Designing a minibinder against a DUF2383 domain-containing protein

The surface our binder covers is built mostly from helices. It offers a stretch of methionine, phenylalanine, leucine and valine side chains, with charged residues at either end, and it belongs to a DUF2383 domain-containing protein from Massilicoli timonensis. Every structure and outcome here is computed, and none is measured at the bench.

The target sequence is: MDKKMKDELEKLLKGTHMGIFTFDDLLEKADCKELRDLMREAIALFHRHEEHLIRYLHDLGEETPNEKGMDERFADLMTMVKHLVVNNDREIADEALKAIDMGKKALHDFKERYQVPMALQKLLQVMGDDYETIYHRLHRIVLTNE

We start from this 68-residue minibinder: RRRRRRRRRRRRRRRRRIKKIIEPIRFLLRWLRRRRPGSGDGNDDKINFMINTLTSLLRILQRILRRI

In silico complex, binder last:
């Protein structure tokens, strides 16, 4: 595997960590049952993605950090501060949509730049499919909130 | 009255959320300040930026907390 591809894969893993943190913080503020349930489902899916990415990197002989680095902790804090002005379910869904869109773009960019081994291609396809499902359901909630 | 109860509950939630941010800020500041200067080129500038940002943010959040 190309070292550049490996580095980008580790960035996808960090992005998954960020997604989990973002959804966890937003879920704490969400009121609507439909939104809360969807966000819990998304968090569960993101944890599965994280597990598979870690396992894939481990099978390549890579060790992934057990603890967040300084940059990740700083980013998490800035996310929490940004979310202080997020006050209602529509705003929460909008922020969740932005986070998913970032994940979809990251996957798209990764697939366009690299010839992906079959095992990794299957993992990225599952991640992408899960992102699309979550995106569609979130977008429906936004459209039905007046 | 329902309006007053709703306002008190929102204020309590805002205080909790701000407190949840303050503690990790303090922790990260301690961590950043214990790192040695010059451990890597460019890292000192990034670390100084983080320290300055977190210090300013901490002061702002603490002031908000005192007012609510």
């Amino acid at each position: 595997m190309d070292k550049k591809m490996k580095d980008e894969l580790e960035k996808l893993l960090k992005g998954t960590h960020m997604g989990i943190f973002t959804f966890d913080d937003l879920l704490e503020k969400a009121d609507c049952k439909e939104l809360r349930d969807l966000m819990r489902e998304a968090i569960a899916l993101f944890h599965r993605h994280e597990e598979h990415l870690i396992r894939y990197l481990h099978d390549l002989g890579e060790e992934t950090p057990n603890e967040k680095g300084m940059d990740e902790r700083f980013a998490d804090l800035m996310t929490m501060v940004k979310h202080l002005v997020v006050n209602n379910d529509r705003e929460i869904a909008d922020e969740a949509l932005k986070a998913i869109d970032m994940g979809k773009k990251a996957l798209h960019d990764f697939k366009e730049r690299y010839q992906v081994p079959m095992a990794l291609q299957k993992l990225l396809q599952v991640m992408g499919d899960d992102y699309e499902t979550i995106y569609h359901r979130l977008h429906r909630i936004v459209l039905t909130n007046e | 009255r329902r309006r007053r109860r709703r306002r008190r509950r929102r204020r309590r939630r805002r205080r909790r959320r701000i407190k949840k941010i303050i503690e990790p800020i303090r922790f990260l500041l301690r961590w950043l300040r214990r790192r040695r200067p010059g451990s890597g080129d460019g890292n000192d500038d990034k670390i100084n930026f983080m320290i300055n940002t977190l210090t300013s943010l901490l002061r702002i959040l603490q002031r908000i907390l005192r007012r609510i």

The binder meets the target with two helices. Along the first, Arg17 pairs with the target's Glu28, and Ile21, Pro24, Ile25, Leu28, Trp31 and Leu32 cover a stretch of the target running from Leu84 back to Met70. On the second, Phe49, Met50, Thr53 and Leu54 gather around the target's Phe74, while Leu57 rests on its Val81. Each round makes one or two changes to the best design so far, which we call the baseline.

Round 1. We begin with K20R, which is predicted to leave binding about where it is. The binder's Lys20 only grazes Glu28 and Met80 of the target, whereas arginine forms a salt bridge with Glu28. An ion pair at the edge of an interface competes with water, which may be why this one adds so little. We keep the starting design.

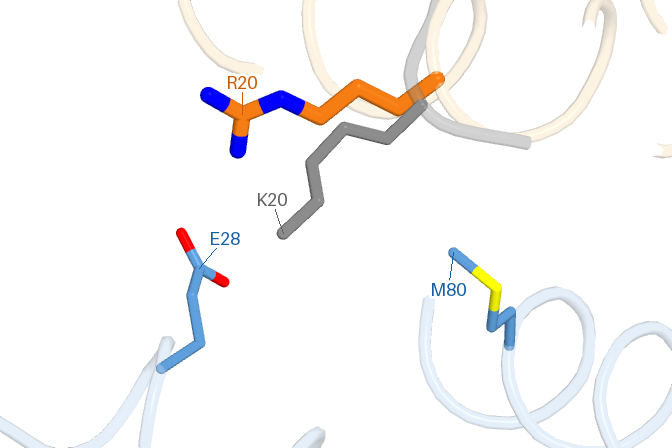
K20R is shown beside the target's Glu28 and Met80, with the old side chain in gray, the new one in orange and target residues in blue. The close-ups each come from a single predicted structure, whose polar contacts are dashed; the text follows the consensus of the predictions, so the two can differ.

Round 2. Together, K46R and L57E are predicted to diminish binding. Arginine at 46 keeps lysine's salt bridge to the target's Asp71. At 57, leucine's contact with the target's Val81 gives way to a glutamate lying against Met78. The binder's Ile47 and Met50 also lose touch with the target's Met70 and Asp71, respectively. A charge among nonpolar side chains seems the likelier problem, though the changes are not tested apart. Neither is kept.

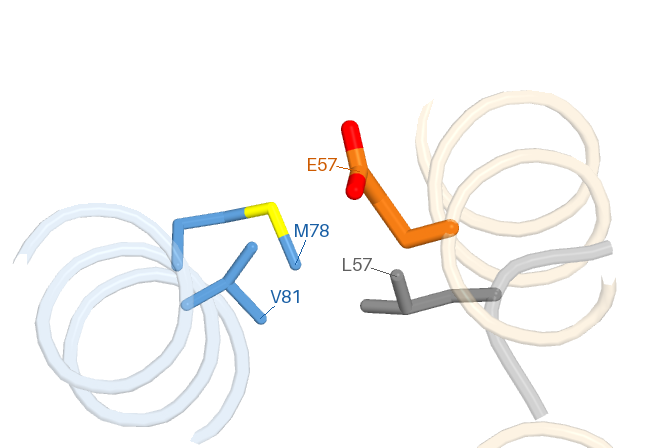
L57E is shown with Met78 and Val81 of the target.

Round 3. Next come I18Q and K20V, which are predicted to destabilize the complex severely. In the baseline, Ile18 just brushes the target's Leu84, and Lys20 is similarly loose against Glu28 and Met80. With both replaced, the binder cannot be placed on the target with any confidence. Such light contacts do not explain so large an effect, and the baseline stands.

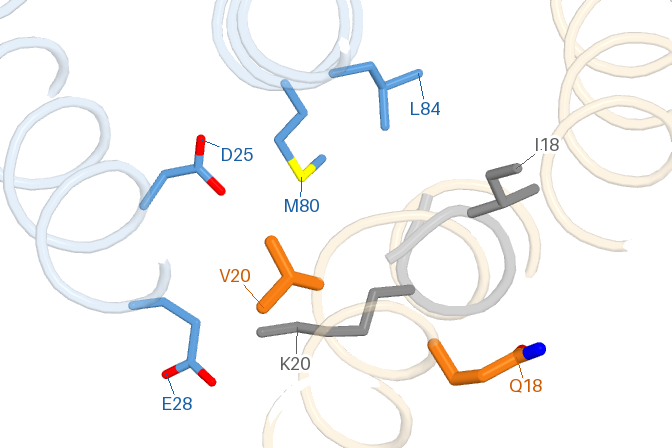
K20V and I18Q appear with the target's Asp25, Glu28, Met80 and Leu84.

Round 4. The single change L28N is predicted to diminish binding. Leu28, on the first helix, nestles among the target's Arg73, Phe74 and Leu77, and asparagine retains only the contact with Leu77. A smaller, polar side chain probably covers this patch less well and pays a price for taking its amide away from water. Leucine stays.

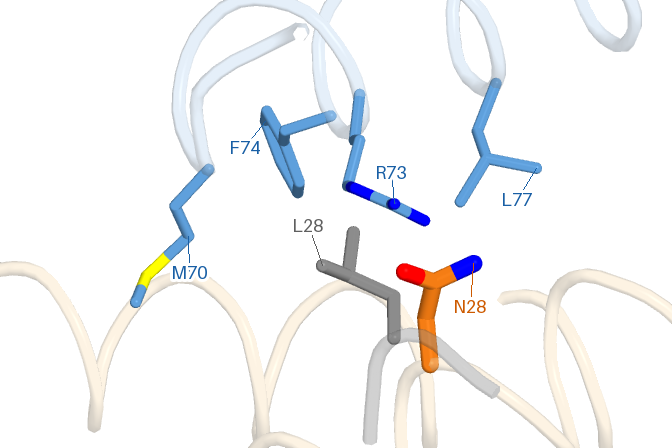
L28N is drawn among the target's Met70, Arg73, Phe74 and Leu77.

Round 5. With I21D, the prediction is a greatly destabilized complex. Ile21 sits against a hydrophobic cluster on the target, formed by Met80, Val81 and Leu84, and the aspartate variant has no reliable bound arrangement. Since this change comes alone, we can assign the loss to it. Presumably it both removes nonpolar packing and presents a charge to residues that cannot compensate for it. We retain isoleucine.

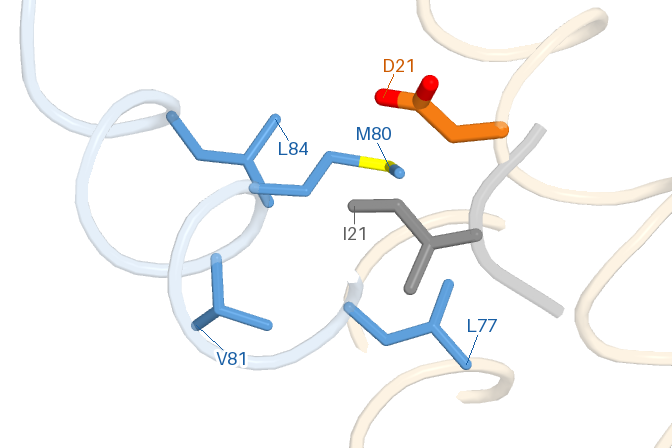
I21D is shown with the target's Leu77, Met80, Val81 and Leu84.

Round 6. Pairing K20Y with W31V is predicted to diminish binding sharply. Beforehand, Trp31 leans on the target's Met70, and Lys20 skims Glu28 and Met80. Afterward, the binder's position is too uncertain for us to read contacts. Valine is much smaller than tryptophan and less comfortable in a helix, but the bulky tyrosine could equally be responsible. Both are discarded.

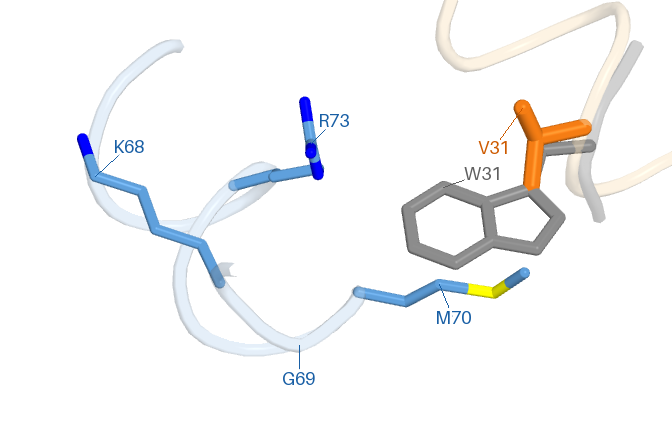
W31V appears alongside Lys68, Gly69, Met70 and Arg73 of the target.

Round 7. On the second helix, L57F is predicted to destabilize the complex. Leucine touches the target's Val81, and phenylalanine touches both Val81 and Met78, so the contacts alone do not account for the decline. Perhaps the rigid ring fits this space less comfortably. Touching more of the target need not make a better design, and Leu57 remains.

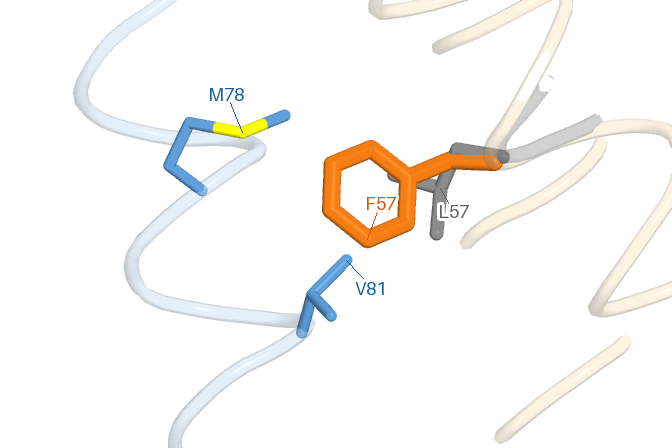
L57F is drawn next to the target's Met78 and Val81.

Round 8. Back on the first helix, I25A is predicted to boost binding. Isoleucine presses against the target's Leu77, which alanine scarcely reaches. Other contacts shift too. The binder's Arg16 gains a salt bridge to the target's Glu28, Pro24 eases off the target's Leu77, and Ile47 and Met50 come away from its Met70. One reading is that a small, helix-friendly residue lets the binder settle differently, although the contacts offer no clear cause. The Ala25 design becomes the baseline.

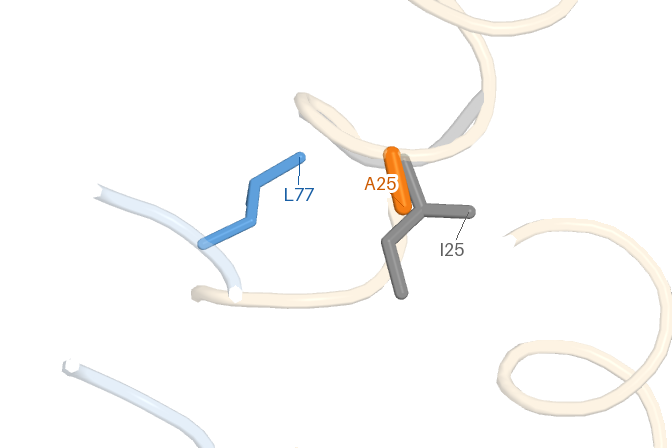
I25A is shown with Leu77 of the target.

Round 9. We now try L28Y, which is predicted to diminish binding. In this baseline, Leu28 contacts the target's Met70, Arg73, Phe74 and Leu77. Tyrosine adds a hydrogen bond to the backbone of Met70 but gives up Leu77, while the binder's Met50 regains its contact with Met70. Taken with the asparagine result, this suggests a site suited to leucine's size and nonpolar character, so we keep leucine.

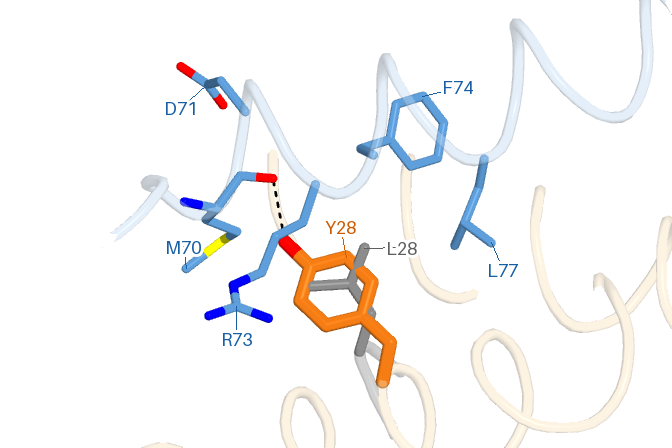
L28Y appears among the target's Met70, Asp71, Arg73, Phe74 and Leu77.

Round 10. Combining R17Y and M50I makes no clear difference to predicted binding. Arg17 lies against the target's Lys29, putting two positive charges close together. Tyrosine removes that pairing, hydrogen bonds to the target's Asp25 and the backbone of Met80, and lies against Asp25, Lys29, Met80, His83 and Leu84. Isoleucine at 50 keeps methionine's contact with the target's Phe74 and adds Met70. Elsewhere on the binder, Pro24 and Ile47 recover their earlier contacts, but Arg16 loses its salt bridge. Gains and losses may cancel, and neither change is adopted in this round.

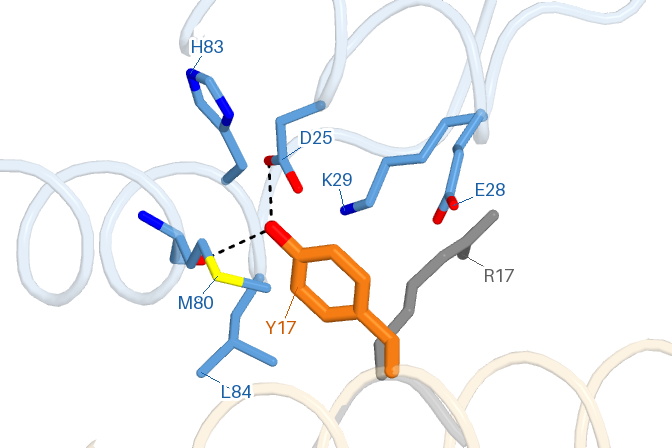
R17Y is drawn with the target's Asp25, Glu28, Lys29, Met80, His83 and Leu84.

Round 11. M50L and L57Y, made together, are predicted to destabilize the complex greatly. In the baseline, Met50 rests on the target's Phe74 and Leu57 on its Val81, but the variant yields no trustworthy placement. Tyrosine echoes the phenylalanine of round 7, hinting that rings suit position 57 poorly, though we cannot rule out a cost from M50L. The baseline is unchanged.

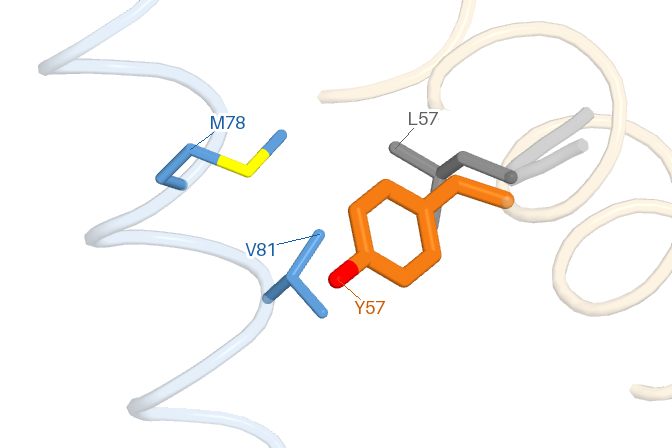
L57Y is shown beside Met78 and Val81 of the target.

Round 12. For R17L with M50S, predicted binding is drastically diminished. Arg17 starts out against the target's Lys29 and Met50 against its Phe74, and once more the new contacts cannot be read reliably. Serine would offer Phe74 little nonpolar surface, and leucine's side chain cannot hydrogen bond with the polar target residues near position 17. Either could matter, and we drop both.

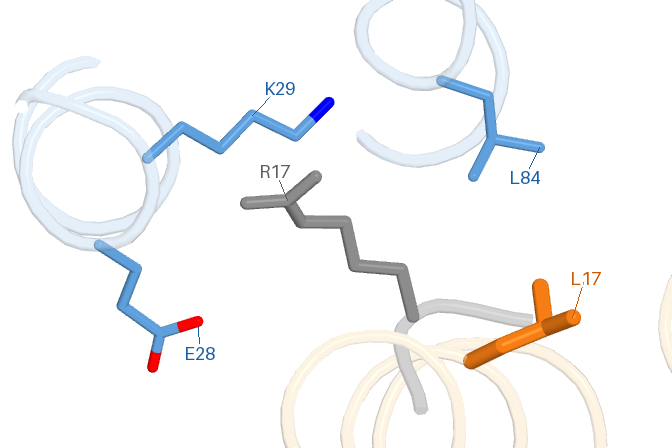
R17L appears with the target's Glu28, Lys29 and Leu84.

Round 13. L54I is predicted to leave the complex about as stable as before. Isoleucine preserves leucine's contact with the target's Phe74 and also reaches Leu77, while the binder's Trp31 picks up the target's Arg73. The position seems to accept either shape of aliphatic side chain. With no clear gain, we stay with leucine.

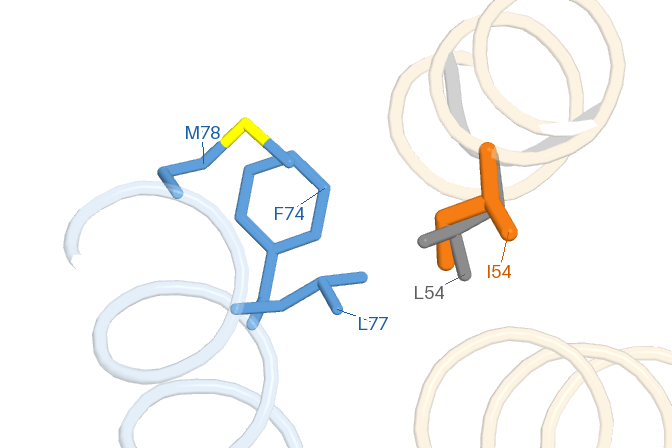
L54I is drawn near the target's Phe74, Leu77 and Met78.

Round 14. The change P24M is predicted to stabilize the complex. Pro24 makes only glancing contact with the target's Leu77, whereas methionine lies across both Leu77 and Met80. Nearby, the binder's Arg13 gains a hydrogen bond to the target backbone at Lys29. Arg17 gains one at Met80, plus a salt bridge to the target's Asp25, while Arg16 loses its bridge to Glu28. Proline lacks the backbone hydrogen that a helix uses for bonding, so the benefit may come from a more regular helix as well as fuller packing. Met24 joins Ala25 in the baseline.

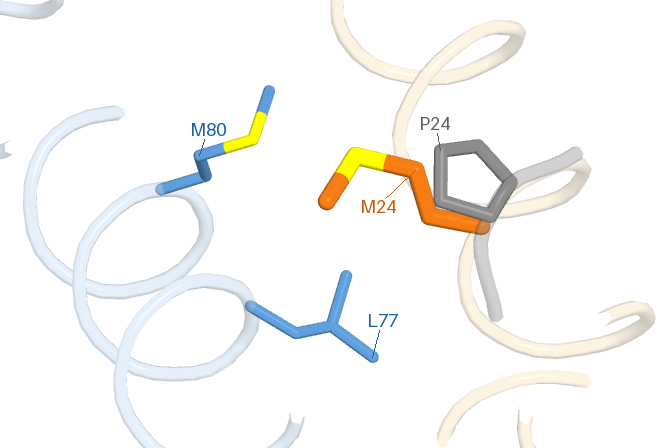
P24M is shown with Leu77 and Met80 of the target.

Round 15. After F27I, predicted binding is essentially level. Phe27 only brushes the target's Arg73, and isoleucine makes no lasting contact. The salt bridge between the binder's Lys46 and the target's Asp71 also disappears, which suggests that neither the ring nor that ion pair carries much of the interface. We do not take up the change.

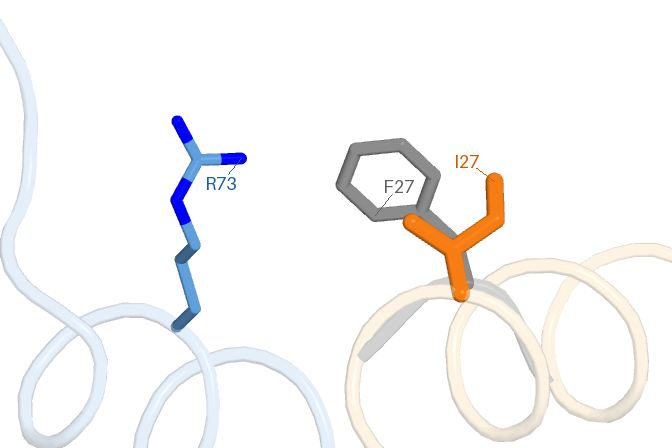
F27I appears beside the target's Arg73.

Round 16. R17Y, this time with W31D, is predicted to boost binding. Arg17 has salt bridges to the target's Asp25 and Glu28 but still sits close to the positive Lys29. Tyrosine gives up both the bridges and the repulsion. It hydrogen bonds to Asp25, keeps the bond to the Met80 backbone, and fits against Asp25, Lys29, Met80 and Leu84. At 31, tryptophan's contact with the target's Met70 is exchanged for a salt bridge from aspartate to Arg73. The binder's Arg13 loses its hydrogen bond. Both partner and baseline differ from round 10, so we cannot credit either change alone, and both enter the baseline.

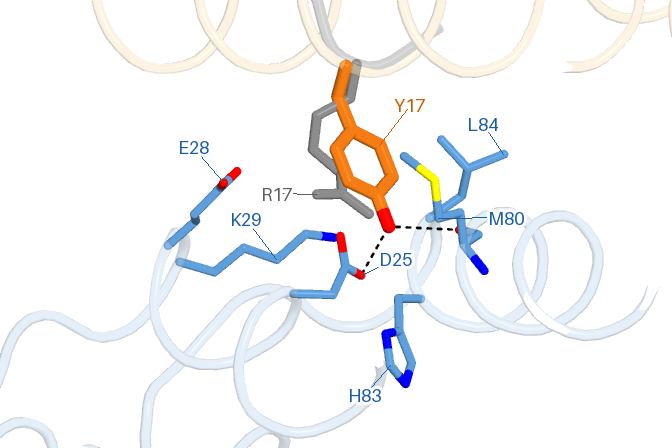
R17Y is shown among Asp25, Glu28, Lys29, Met80, His83 and Leu84 of the target.

Round 17. K19R has no appreciable effect on the predicted stability of the complex. Neither lysine nor arginine holds a consistent contact with the target from here, and the charge is the same, so there is probably little for the interface to notice. Lys19 stays.

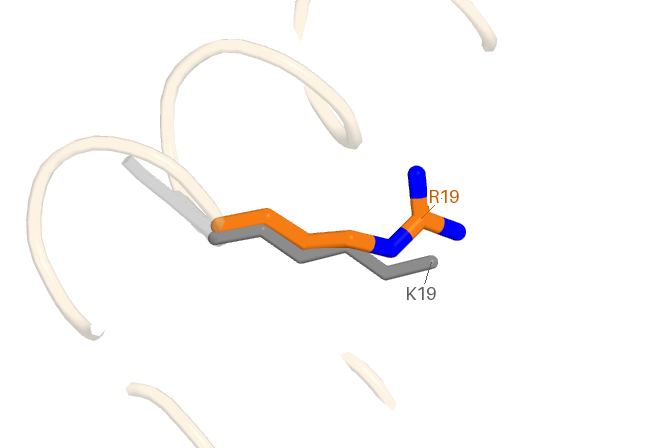
K19R is shown with no target residue near enough to be drawn.

The best design overall is the one from round 16, carrying R17Y, P24M, I25A and W31D. It is predicted to bind far better than the starting design, and its interface is modelled with confidence.

Its sequence is: RRRRRRRRRRRRRRRRYIKKIIEMARFLLRDLRRRRPGSGDGNDDKINFMINTLTSLLRILQRILRRI

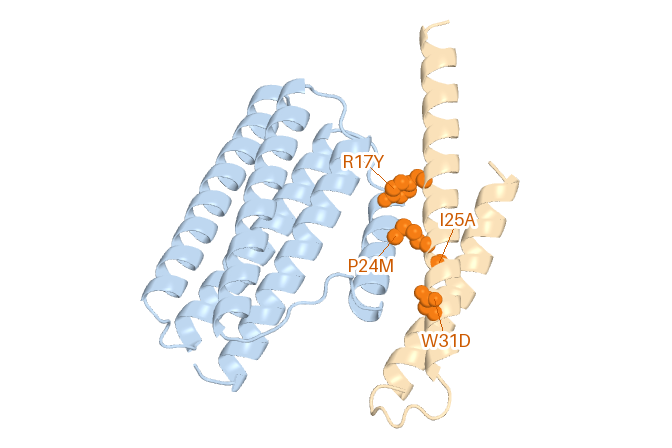
The whole final complex is shown with the target in pale blue, the binder in pale orange and the side chains that differ from the start as orange spheres.

So what does this target want from a binder? The predictions favor a nonpolar face with carefully sized side chains. On the first helix, that means isoleucine at 21 against the target's Met80, Val81 and Leu84, and leucine at 28 against its Met70, Arg73, Phe74 and Leu77. Between them, methionine is favored over proline at 24, and alanine over isoleucine at 25. On the second helix, Phe49, Met50, Thr53 and either leucine or isoleucine at 54 surround the target's Phe74, with leucine at 57 on its Val81.

Toward the ends of that face, the predictions favor tyrosine at 17 and aspartate at 31, taken as a pair, as polar partners for the target's Asp25 and Arg73. They argue against a negative charge at 21, asparagine or tyrosine at 28, and phenylalanine at 57. Glutamate or tyrosine at 57 and serine at 50 also look risky, as do the other changes in the losing pairs, though none is tested alone. Swapping lysine for arginine at 19 or 20 brings no clear predicted gain, and throughout, the fit of a side chain appears to matter more than how much of the target it touches.